The target is an alpha/beta hydrolase from Burkholderiaceae, possibly a single domain of the protein. Its binding site is a mostly helical surface, with a hydrophobic patch bordered by polar side chains and glycine-containing loops.

Target sequence: MSADVLTLGERRVLVCPRHAIALASEADAVTLIGDAWSHEASWVAAPVEAVHPDFFRLETRVLGGIVQKFANYGIGLAIVGDIDGWLARSQALRAFVHESRRGGTVRFVANLDALAAGA

The starting design is a 79-residue minibinder that meets the site with two helices: MGGLSPEEKRRFRRRIRRDERMNRRIKRIFKKVEKIAIDELRDPGTSPEEFEQARNELDHVLDWEEETEKMLRKLARMR

The predicted pose of the binder on its target:
Amino acid sequence: MSADVLTLGERRVLVCPRHAIALASEADAVTLIGDAWSHEASWVAAPVEAVHPDFFRLETRVLGGIVQKFANYGIGLAIVGDIDGWLARSQALRAFVHESRRGGTVRFVANLDALAAGA
Amino acid sequence: MGGLSPEEKRRFRRRIRRDERMNRRIKRIFKKVEKIAIDELRDPGTSPEEFEQARNELDHVLDWEEETEKMLRKLARMR
């Protein structure tokens, strides 16, 4: 499956396909960042279905490694979809998601249109 | 020919400042997660499974705080 590039507001966003895991590791993050650069995108949007579950389990170390890569390369990462099930399992994840809403390179949004709104 | 133009130096410094802001943001997020994990470890209602999860989360987030601080020091040297 190939990724699509969309313009959402003032952002060019590389959007991952829903039915294959695209984001499970730092290596995957580097691949997506490179793809974003190739398409002149400043953001990568990953539907929840394209993200390995370990990302949402902070004890696996996957989340921290991935978000640091996106931050270090200046590419935004948006996780798109419903993560309430994960939030119910971890106070630490809730804190991460809540703080991420104040801006920065990682966002958790219900749909792509929310990313266009600039927050 | 020789060194960077004034415009190139300005673009480079803007990139460094952007990277610093993003790394400070991530560090702040990790600090918040650290606090939550510590609060769970101190809560007498925390189950043994929850305790082990929080302990692992704390270990990981402290490692990530250290990595972020290393990056901020690197960026400060590049300014």

All structures here are computed, and every binding outcome is inferred from them rather than measured.

The I36V variant is predicted to leave the binder better able to bind the target. In the first helix, isoleucine rests against target Q91 and A92, whereas valine touches Q91 and A95. Valine is one carbon smaller and may fit more comfortably against this target helix. I36V is carried forward.

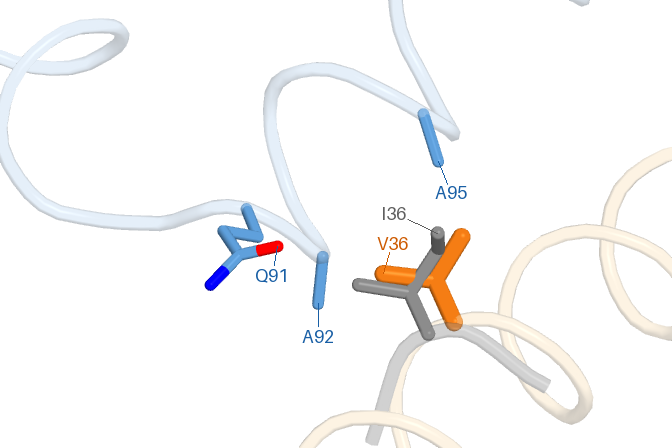
Binder I36V is shown beside target Q91, A92 and A95, with the old side chain gray, the new one orange and target residues blue. Only one of the repeated predictions is pictured each time, with dashes for its possible hydrogen bonds; a bond that most other predictions lack is treated as absent in the text.

As modelled, K32D is a loss for binding. Lysine lies against target E99, and aspartate puts a negative charge beside that same carboxylate, making repulsion the likely cause. Binder F30 and W64 also lose interactions with target Q68. K32 stays.

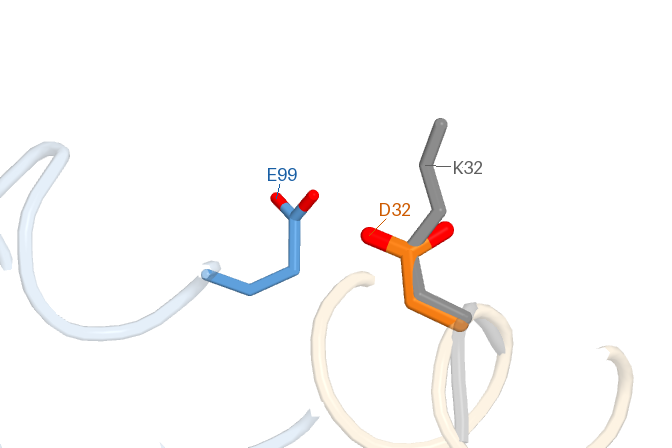
Binder K32D is shown with target E99.

The predicted effect of D19R on binding, judged against the running best, is a large improvement. Aspartate scarcely reaches target N72, while the longer arginine lies against it and hydrogen-bonds to its backbone. Binder R18 and N23 gain hydrogen bonds to the backbone of target S42 and A71, respectively, suggesting that this whole stretch of helix is better anchored. D19R is kept.

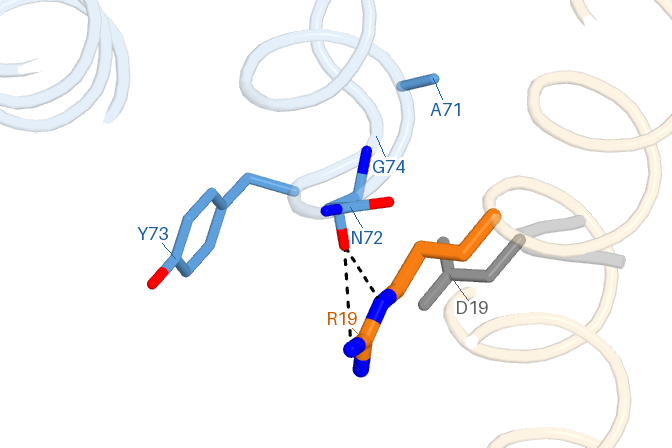
Binder D19R is shown with target A71, N72, Y73 and G74.

The E57Y variant is expected to bind about as well as the running best. In the second helix, tyrosine preserves contact with target L58, adds A92 and removes a negative charge near E59. These changes look favorable, but binder I26 and V33 lose some packing, which may offset them. E57 is retained.

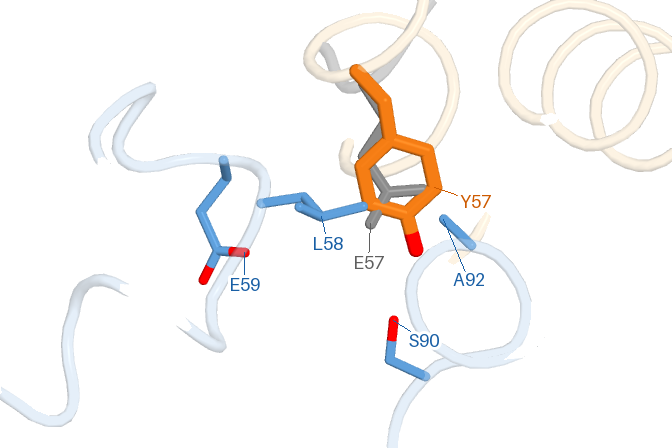
Binder E57Y is shown among target L58, E59, S90 and A92.

By prediction, M22L is a setback for binding. Methionine reaches from the first helix to target A71, G74, I75 and T105, and leucine keeps all but I75. The flexible, unbranched chain probably follows this loop surface better. Binder R18 also loses its hydrogen bond to target S42. M22 remains.

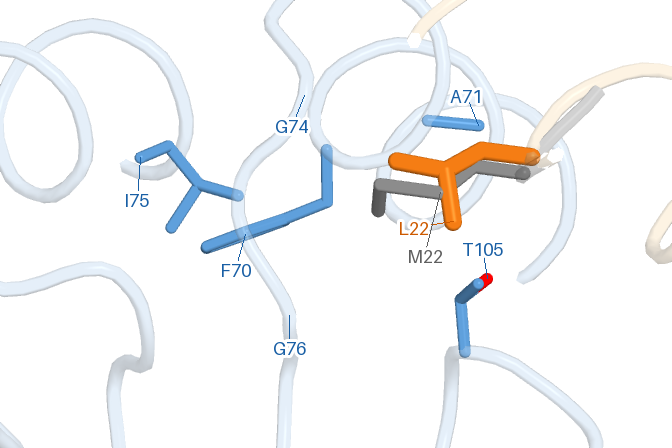
Binder M22L is shown with target residues including A71, G74, I75 and T105.

The computed effect of R25K on binding is neutral. Arginine only grazes the target loop from G103 to T105. Lysine touches G104 and hydrogen-bonds to the G103 backbone, but binder I26 trades target Q68 and A71 for V67, perhaps cancelling any benefit. The running best is unchanged.

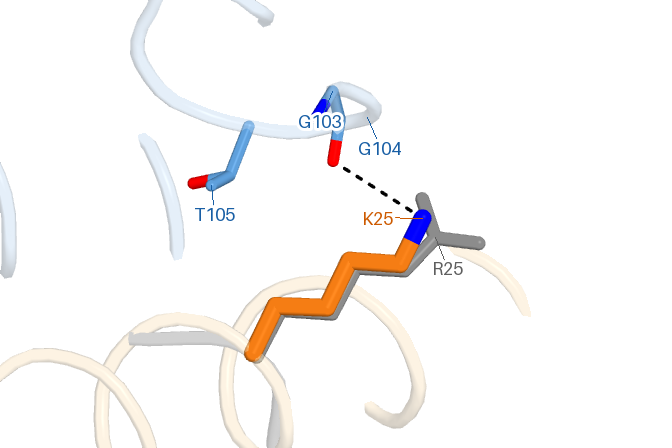
Binder R25K is shown beside target G103, G104 and T105.

The V36W variant is predicted to leave the binder far less able to bind. Tryptophan contacts target Q91 and A92 in place of Q91 and A95, and binder I26 and F30 both lose touch with target Q68. Valine, isoleucine and tryptophan thus rank in reverse order of size, which suggests that bulk here disturbs the seating of the helix. V36 stays.

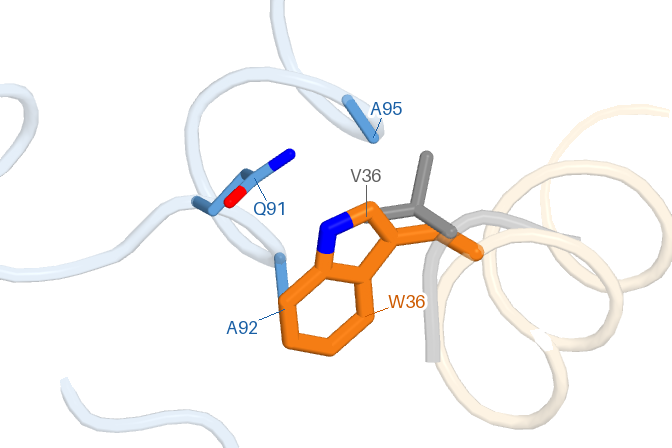
Binder V36W is shown against target Q91, A92 and A95.

In the model, D63N makes little difference to binding. Aspartate in the second helix forms a salt bridge with target R61. Asparagine has no lasting target contact, and binder H60 loses its hydrogen bond to R61 as well. Such polar pairs may contribute little because water competes for both partners. D63 is retained.

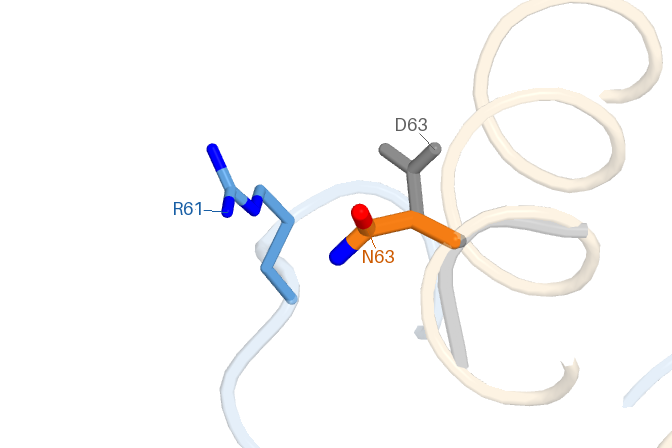
Binder D63N is shown with target R61.

Judged against the running best, the predicted effect of R25E on binding is an improvement. Where arginine merely brushes the target loop, glutamate settles against G103 and T105 and hydrogen-bonds to the backbone of G104 and T105 and to the T105 side chain. A carboxylate can accept hydrogen bonds from backbone amides, which may explain its advantage over both arginine and lysine. R25E joins the running best.

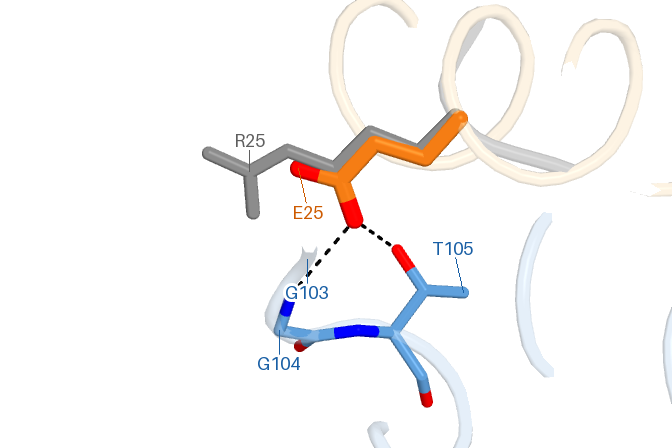
Binder R25E is shown beside target G103, G104 and T105.

The R15D variant is expected to leave binding about the same. Arginine makes only a glancing contact with target W37, and aspartate has no steady partner. The position seems too peripheral for a charge reversal to matter, and this variant is set aside.

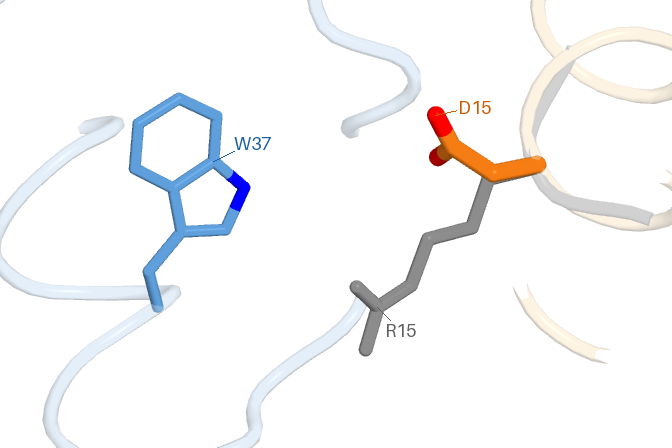
Binder R15D is shown with target W37.

Taken together, R15P, R18Q and W64K are a large predicted loss for binding. Proline makes no stable target contact and, lacking an amide hydrogen, may distort the first helix. At position 18, glutamine keeps a hydrogen bond to the target G74 backbone but loses the one to S42. Lysine still meets target G64 and Q68, but gives up tryptophan's broad ring and its contact with R61. The loss cannot be assigned to any one substitution, and none is kept.

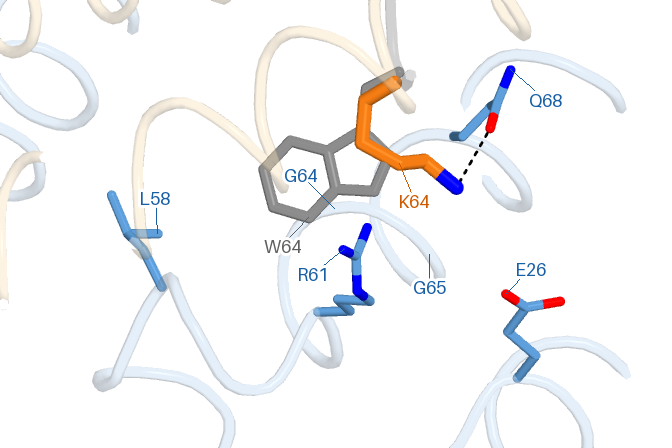
Binder W64K is shown with target residues including R61, G64 and Q68.

The modelled effect of I26F on binding is a reduction. Isoleucine sits against target V67, Q68, A71 and T105; phenylalanine loses Q68 and adds F96 and V106. Although the ring reaches farther, binder N23 and E25 lose hydrogen bonds to the target backbone, so its bulk may displace its neighbors. I26 remains.

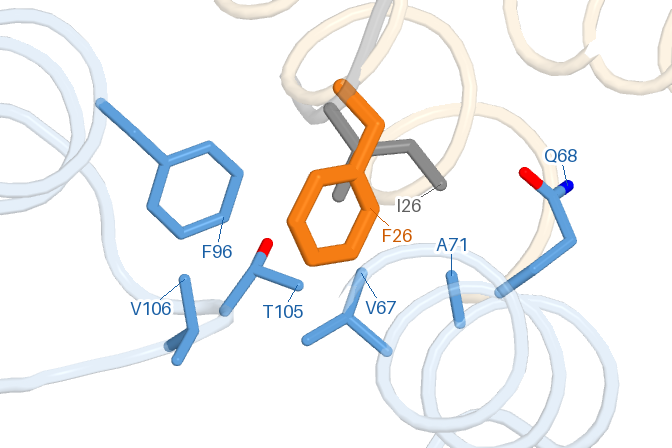
Binder I26F is shown among target V67, Q68, A71, F96, T105 and V106.

The variant combining R15D, F30L and E40Q is predicted to bind the target better. D15 again has no steady contact. Leucine keeps phenylalanine's contact with target F96 while releasing G64 and Q68, and glutamine rests on target Q91 as glutamate does. Elsewhere, binder N23 switches its hydrogen bond from target A71 to Q68, and binder Q53 gains one to the target R89 backbone. Since R15D alone is neutral, the gain probably involves F30L, E40Q or both, but no variant separates them. All three are carried forward.

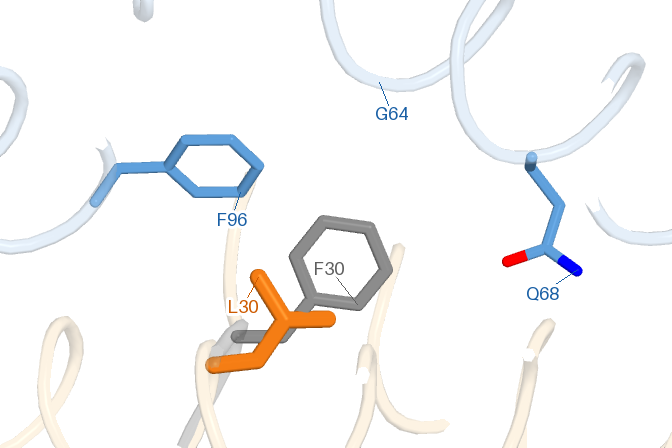
Binder F30L is shown with target G64, Q68 and F96.

As computed, the combination of R19W, E25T and V33W is a heavy loss for binding. W19 touches target G74 but lacks arginine's hydrogen bond to N72. T25 retains only contact with target G103, forfeiting the hydrogen bonds to that loop. W33 exchanges target A95 for L58, and binder L30 and Q40 lose their packing, perhaps because the larger ring lifts the helix. The individual contributions are unresolved, and the running best stands.

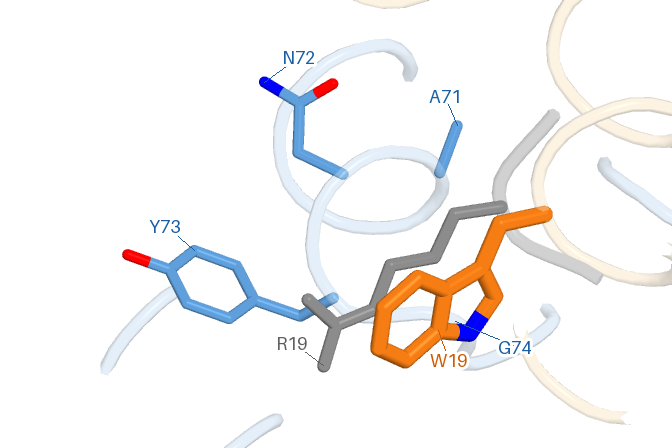
Binder R19W is shown with target A71, N72, Y73 and G74.

The expected effect of M71E on binding is neutral. Methionine and glutamate both reach from the second helix to target N72, so this polar contact apparently does not require a hydrophobic partner. M71 stays.

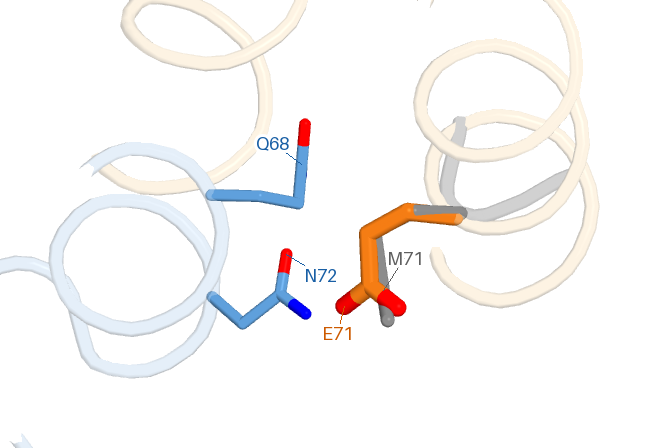
Binder M71E is shown beside target Q68 and N72.

The N23T variant is predicted to leave the binder about as able to bind as before. Threonine's hydroxyl can stand in for asparagine's amide, and the hydrogen bond to target Q68 persists. Binder T68 loses its own bond to that glutamine without evident cost. N23 is retained.

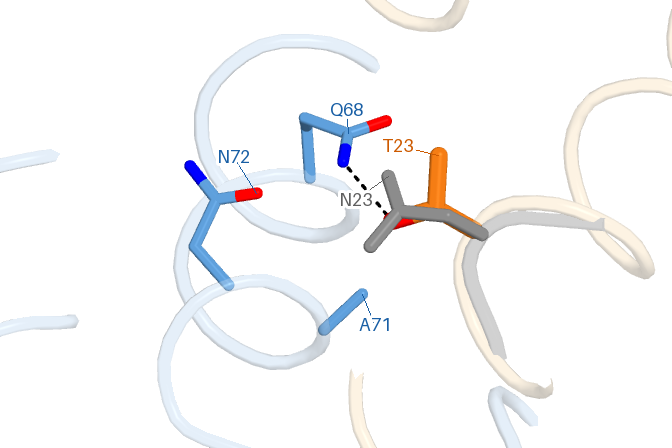
Binder N23T is shown with target Q68, A71 and N72.

The best design overall carries R15D, D19R, R25E, F30L, I36V and E40Q. It is predicted to bind far better than the start, and its interface is modelled with confidence.

Final sequence: MGGLSPEEKRRFRRDIRRRERMNREIKRILKKVEKVAIDQLRDPGTSPEEFEQARNELDHVLDWEEETEKMLRKLARMR

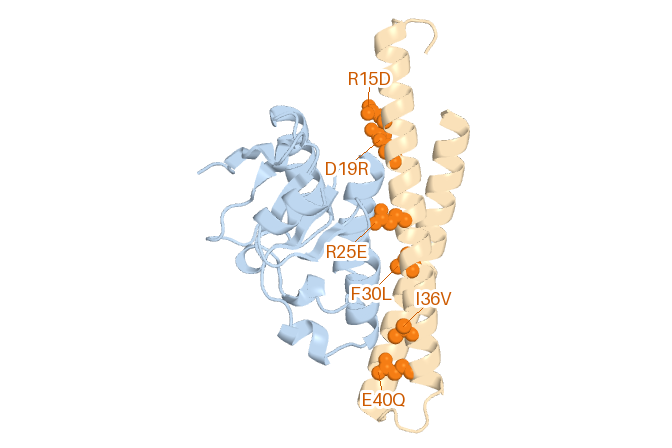
The final complex is shown with the target pale blue, the binder pale orange and the side chains that differ from the start as orange spheres.

Against this target, the predictions favor a first helix with a hydrophobic face of modest bulk. Binder M22 reaches target I75, I26 covers target V67, and I29, L30 and V33 gather around target F96, with a small valine at position 36. Around this face, they favor arginine at 19 to reach the target N72 backbone, glutamate at 25 to accept hydrogen bonds from target G104 and T105, and lysine at 32 beside target E99. On the second helix, W64 makes broad contact, although its contribution is never isolated. Binder positions 15, 23, 57, 63 and 71 tolerate the single substitutions tried.

The predictions disfavor a negative charge at binder position 32, leucine at 22 and aromatic bulk at 26 or 36. Less certainly, because the evidence comes from combined substitutions, they also argue against proline in the first helix and tryptophan at 19 or 33.